The binder covers a surface made largely of loops on a T9SS type A sorting domain-containing protein from Myroides sp. WP-1. A long acidic stretch carrying two phenylalanines forms much of this site, together with a lysine and tyrosines from later in the chain. The binder is a nanobody (VHH) of 121 residues.

Target sequence: MCLAYDLSGNYIGLKNCDAPLSSRSFAMDQFEADSDEEPTRELTLEEMKDFIKVYPNPTDGIFNVVFEEEIHGKIYKVEVFNPNGGLIRSKDLLPGESSTTFNISGYPVGIYILKFTLYTSDFININLIKK

Starting binder sequence: QVQLVESGGGLVQAGGSLRLSCAASGYTYNIAAYGWFRQAPGKEREGVAAMINVDGSTLYADSVKGRFTISRDKGKNTVYLQMDSLKPEDTATYYCAAALGVGRRIKFSHWGQGTQVTVSS

Numbering is sequential along each chain rather than by an antibody scheme. All structures and binding outcomes here are predicted, and none is measured. Each round mutates the reference, meaning the best design so far, which is initially the starting binder.

## Round 1: position 30

The mutation is N to S at position 30, in CDR1. The asparagine rests against target E42 and hydrogen-bonds to target K74 and the backbone of target L43. With serine, the predicted affinity falls sharply, and the mutation is dropped. No reliable pose emerges, but serine is probably too short to bridge those partners.

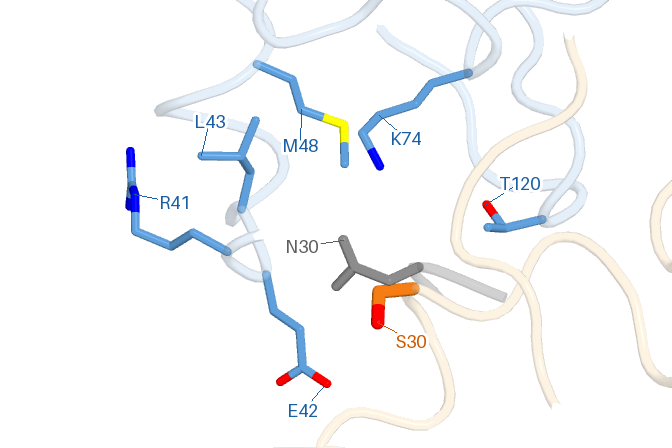
N to S at binder position 30, with the old side chain gray, the new one orange and target residues, including E42, L43 and K74, blue. Only one of the repeated predictions is pictured each time, with dashes for its possible hydrogen bonds; the text goes by what most predictions agree on, which may be fewer bonds.

## Round 2: positions 101 and 104

CDR3 receives G to S at position 101 and R to E at position 104. The glycine grazes target G73, while the arginine lightly contacts target L7, Q30, P95 and G96. This variant has decreased computed affinity relative to the reference and is not kept. Its placement is uncertain, and such faint original contacts do not show which mutation is responsible.

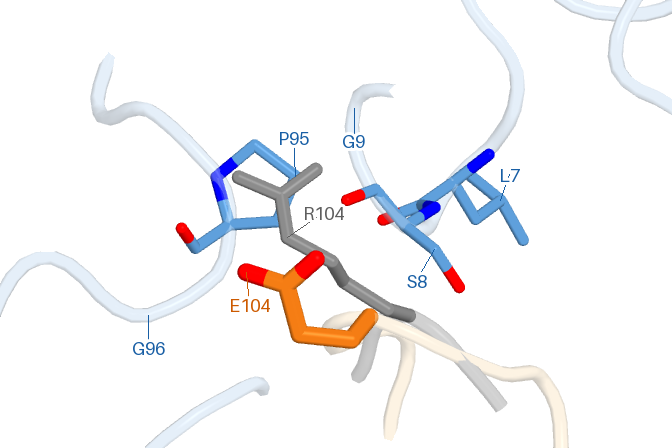
R to E at binder position 104, with target L7, P95 and G96.

## Round 3: position 102

The mutation is V to F at position 102, in CDR3. The valine lies against target Y119 and shares a backbone hydrogen bond with target G73. With the reference as the baseline, phenylalanine greatly lowers predicted affinity, so valine stays. The complex cannot be modelled confidently; the ring may crowd Y119 and disturb the backbone pairing.

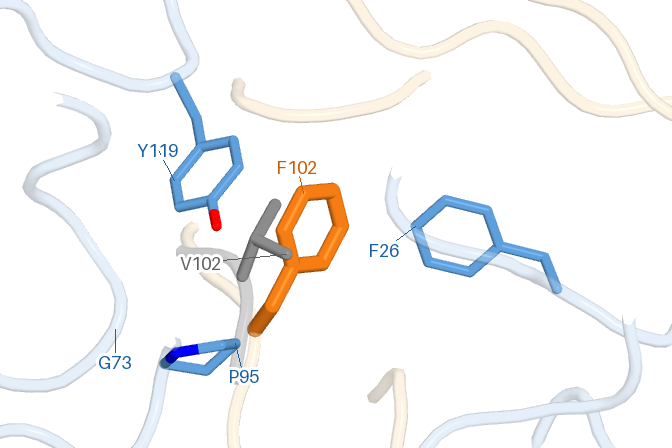
V to F at binder position 102, with target F26, G73, P95 and Y119.

## Round 4: position 101

G to H at position 101 replaces the glycine that brushes target G73. The predicted outcome is a large loss of binding, and the reference stands. No dependable pose is available to explain it, although histidine may restrict the loop without making compensating contacts.

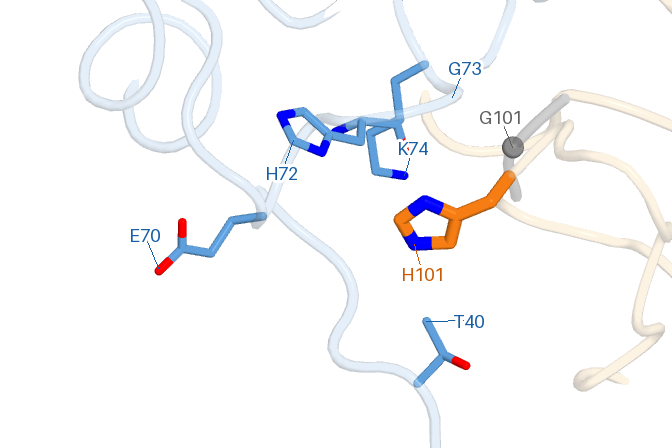
G to H at binder position 101, with target T40, G73 and K74.

## Round 5: position 29

The mutation is Y to F at position 29, in CDR1, where tyrosine sits against target T44, L45, M48 and D122. With phenylalanine, the modelled affinity falls, and tyrosine is retained. The new pose is unresolved. Because only the hydroxyl is removed, this partly polar patch appears to prefer a ring with a polar tip.

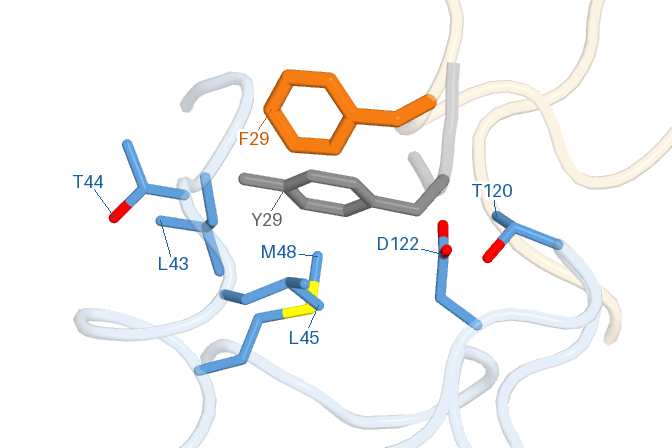
Y to F at binder position 29, with target T44, L45, M48 and D122.

## Round 6: position 101

G to D at position 101 introduces an acid where glycine only skims target G73. The variant's predicted affinity is greatly decreased relative to the reference, and it is set aside. It has no trustworthy pose, but a carboxylate may be costly to accommodate near backbone carbonyls on an already acidic surface.

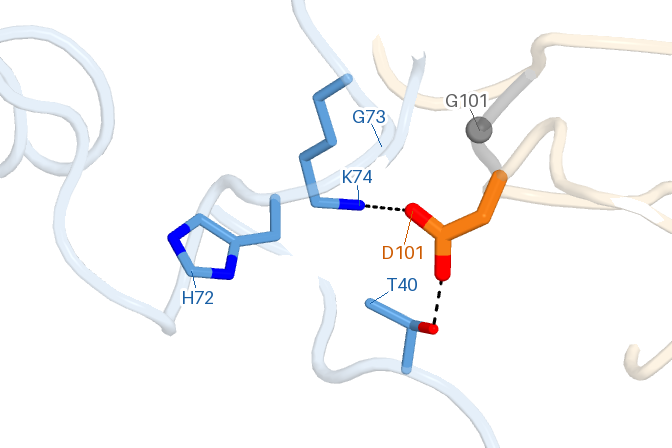
G to D at binder position 101, with target T40, H72, G73 and K74.

## Round 7: positions 29 and 104

This round pairs Y to L at position 29 with R to F at position 104. The tyrosine contacts target T44, L45, M48 and D122, whereas the arginine just reaches target L7, Q30, P95 and G96. Against the reference, the pair lowers computed affinity and is discarded. No clear binding mode results. Losing the tyrosine is a plausible cause, though neither mutation is isolated.

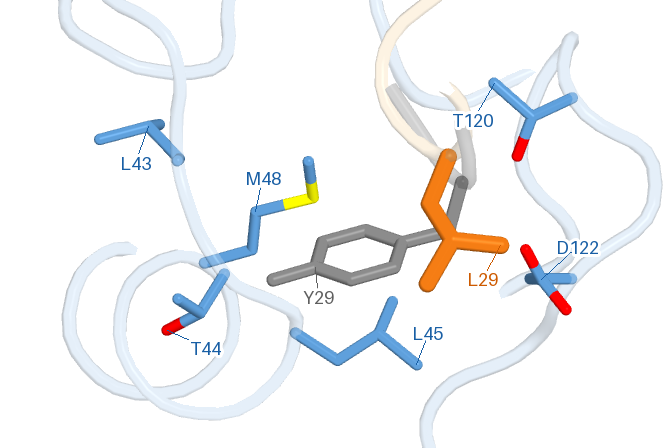
Y to L at binder position 29, with target T44, L45, M48 and D122.

## Round 8: positions 30 and 55

The mutations are N to M at position 30 and D to G at position 55, in CDR2. The asparagine hydrogen-bonds to target L43 and K74, and the aspartate grazes target S22 and Y76. The expected outcome is a large loss of binding, so neither is kept. The pose is uncertain, but methionine cannot reproduce the amide's hydrogen bonds, which may account for some of the loss.

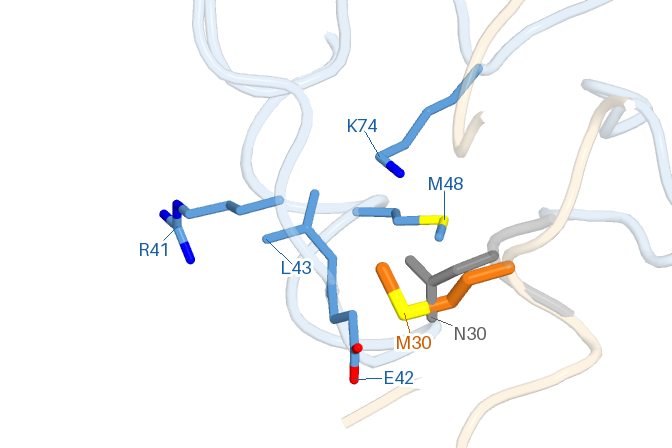
N to M at binder position 30, laid onto the earlier design's pose, with target E42, L43 and K74.

## Round 9: position 29

Y to H at position 29 alters the ring that meets target T44, L45, M48 and D122. With histidine, the predicted affinity falls, and the reference is unchanged.

Binder H29 touches target L45, hydrogen-bonds to the target L43 backbone and uses its own backbone to bond to target T120. However, the pose shifts: binder N30 loses its bond to target K74, and binder I106 leaves target F26. The smaller ring seems to gain its polar contacts at the expense of the wider interface.

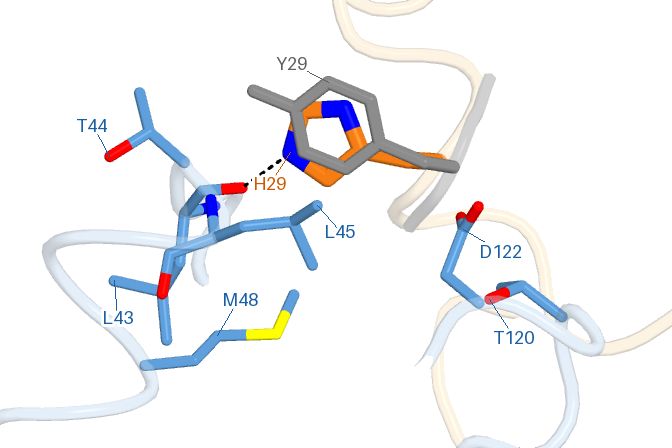
Y to H at binder position 29, with target L43, L45 and T120.

## Round 10: positions 101 and 109

G to T at position 101 accompanies S to A at position 109. These CDR3 residues make marginal contact with target G73 and T40, respectively. The variant shows strongly decreased modelled affinity relative to the reference and is dropped. It cannot be placed reliably. Branched threonine might strain the loop, but the alanine may also contribute.

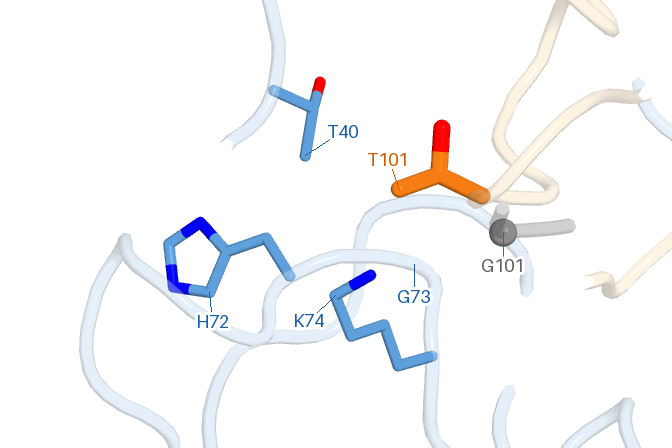
G to T at binder position 101, with target T40, H72, G73 and K74.

## Round 11: position 30

N to E at position 30 replaces the amide that lies on target E42 and links target L43 and K74. With the reference as the baseline, glutamate sharply lowers predicted affinity, so asparagine remains. No convincing pose is found. Although glutamate could in principle pair with K74, it probably fits poorly, being longer, unable to donate a side-chain hydrogen bond and liable to repel E42.

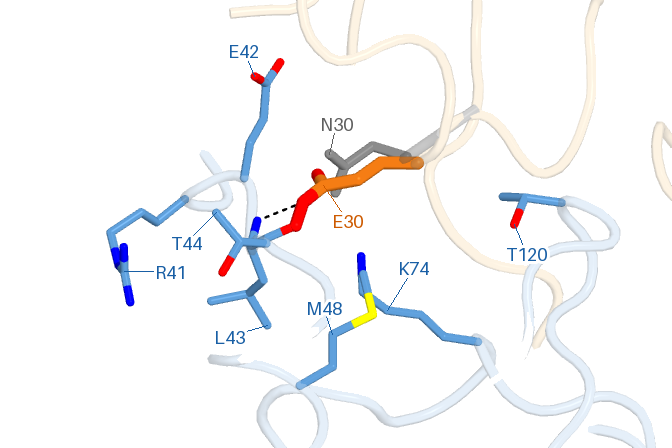
N to E at binder position 30, with target E42, L43 and K74.

## Round 12: position 50

The mutation is A to Y at position 50, in CDR2, where alanine touches target F31. The predicted outcome is a gain in binding, and this variant becomes the reference.

Binder Y50 contacts both M28 and F31 of the target. Binder I52 also gains contact with F31, and binder R105 hydrogen-bonds to the target D29 backbone. The ring likely covers hydrophobic surface that a methyl group cannot reach.

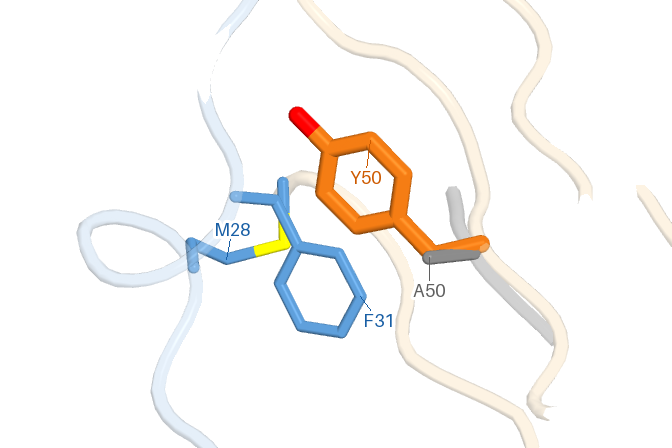
A to Y at binder position 50, with target M28 and F31.

## Round 13: positions 53 and 104

N to P at position 53, in CDR2, is combined with R to E at position 104. The asparagine brushes target Y119 and T120, and the arginine's backbone now hydrogen-bonds to target Q30. With both mutations, the computed affinity rises substantially, and both are carried forward in the new reference.

The new residues make little contact, P53 with target Y119 and T120, and E104 with target Q30 and P95. Elsewhere, binder Y29 gains packing against target L118 and a hydrogen bond to the target L45 backbone, while binder V54 reaches target S121. Proline may hold CDR2 in a suitable shape, but its effect cannot be separated from the charge reversal, which also features in round 2's predicted loss.

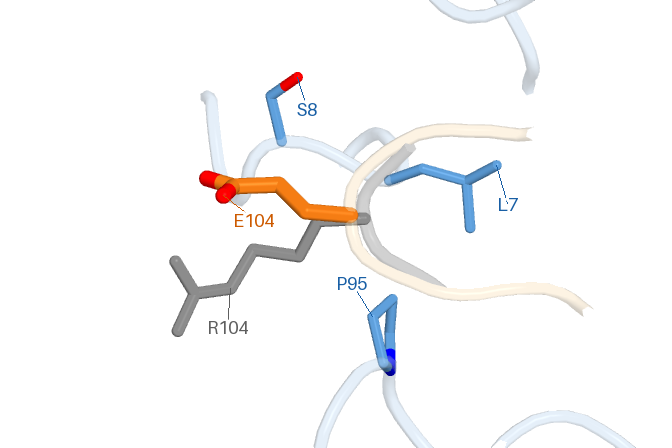
R to E at binder position 104, with target L7, S8 and P95.

## Round 14: positions 30 and 59

The mutations are N to L at position 30 and L to I at position 59, in CDR2. The asparagine contacts target E42 and bonds to target L43 and K74; the leucine spans target F26, A27, M28 and F31. The variant's predicted affinity is greatly decreased relative to the reference, and neither mutation is retained.

Binder L30 lies against target E42, M48 and K74 without either hydrogen bond, and binder I59 keeps only target M28 and F31. Binder Y27 and Y29 gain contacts, but binder L100 leaves target E42 and binder K107 loses a salt bridge to target E37. Lost polar bonds and reduced packing could both matter.

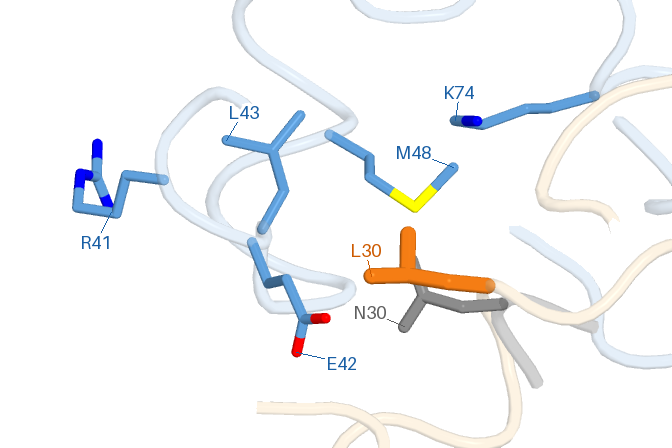
N to L at binder position 30, with target E42, L43, M48 and K74.

## Round 15: positions 101 and 103

CDR3 receives G to Y at position 101 and G to Q at position 103. The first glycine skims target T40 and G73, and the second target P95. Compared with the reference, the pair keeps modelled affinity near baseline and is not adopted.

Binder Y101 rests on target T40, G73 and K74 and hydrogen-bonds to the backbones of target R41 and E70. Binder Q103 bonds to the target H72 backbone. The backbone of binder N30 gains a bond to target K74, while binder Y29 loses target L118. A large residue can therefore fit at position 101 in this setting, with the new contacts perhaps just repaying the cost of replacing glycine.

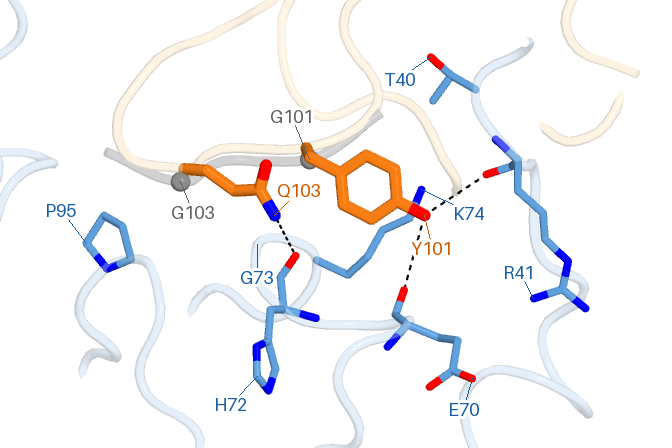
G to Y at binder position 101 and G to Q at position 103, with target T40, R41, E70, H72, G73 and K74.

## Round 16: positions 31 and 108

I to F at position 31, in CDR1, comes with F to T at position 108, in CDR3. The isoleucine grazes target Y119 and T120. The phenylalanine contacts target F31 and pairs backbone to backbone with target E32. The computed outcome is a large loss of binding, and the reference stands. With no reliable pose, lost aromatic packing at position 108 and crowding at position 31 both remain possible causes.

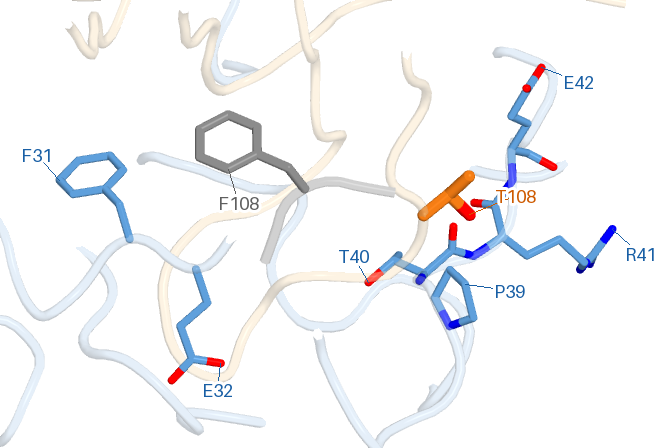
F to T at binder position 108, laid onto the earlier design's pose, with target F31 and E32.

## Round 17: position 103

G to W at position 103 replaces a glycine in light contact with target P95. With tryptophan, the predicted affinity falls, so glycine stays. The indole meets target H72 and G96, and binder R45 gains a salt bridge to target D34. These additions do not explain the decline, which may reflect strain in the loop.

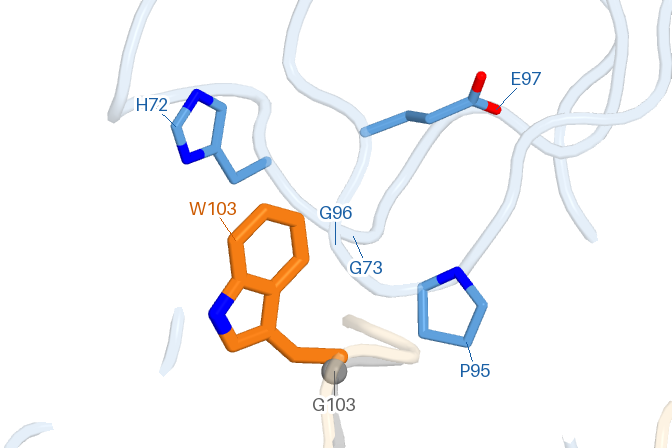
G to W at binder position 103, with target H72, P95 and G96.

## Round 18: positions 30 and 31

The mutations are N to G at position 30 and I to D at position 31. The asparagine engages target E42, L43 and K74, and the isoleucine brushes target Y119 and T120. The variant has sharply decreased predicted affinity relative to the reference and is discarded. Its pose is unresolved. Removing the amide probably contributes, and the added charge may do so too.

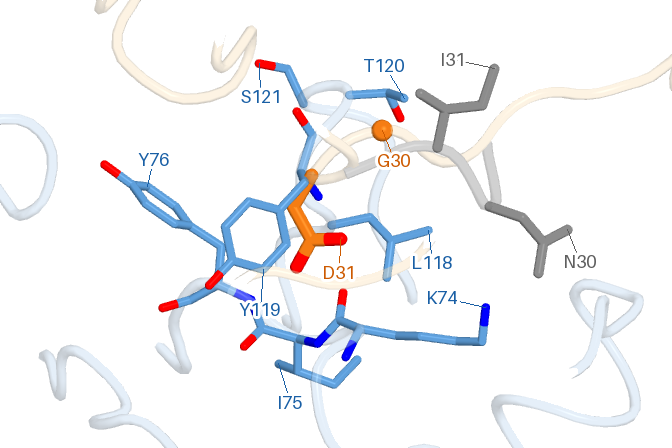
N to G at binder position 30 and I to D at position 31, laid onto the earlier design's pose, with target K74, Y119 and T120.

## The resulting design

The best design overall comes from round 13 and is predicted to bind far better than the start. It carries A to Y at position 50, N to P at position 53 and R to E at position 104.

Final binder sequence: QVQLVESGGGLVQAGGSLRLSCAASGYTYNIAAYGWFRQAPGKEREGVAYMIPVDGSTLYADSVKGRFTISRDKGKNTVYLQMDSLKPEDTATYYCAAALGVGERIKFSHWGQGTQVTVSS

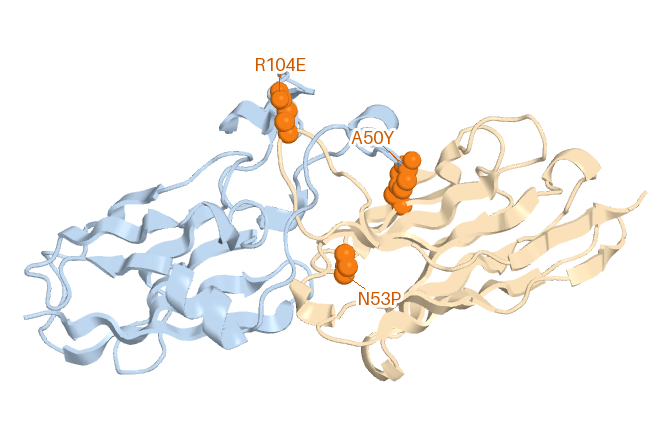
The whole final complex, with the target pale blue, the binder pale orange and side chains that differ from the start as orange spheres.

The predictions favor hydrophobic coverage of target F26, M28 and F31 by binder Y50, I52, L59, I106 and F108, with tyrosine at position 50 the only mutation shown to help on its own. Target Y119 is met by the compact aliphatic side chains of binder A32, I52, V54 and V102. Binder R105 and K107 supply positive charges for target E32 and E37, though neither is varied, and binder positions 54, 102, 106 and 108 pair with the target backbone. Binder P53 and E104 are favored together, despite little direct contact.

In CDR1, the predictions favor tyrosine at position 29, with both ring and hydroxyl, and asparagine at position 30 to bridge target L43 and K74. They argue against replacing either residue or enlarging binder V102 to phenylalanine. They also favor leaving glycine at binder positions 101 and 103, where no variant tried improves predicted binding, even when it adds contacts.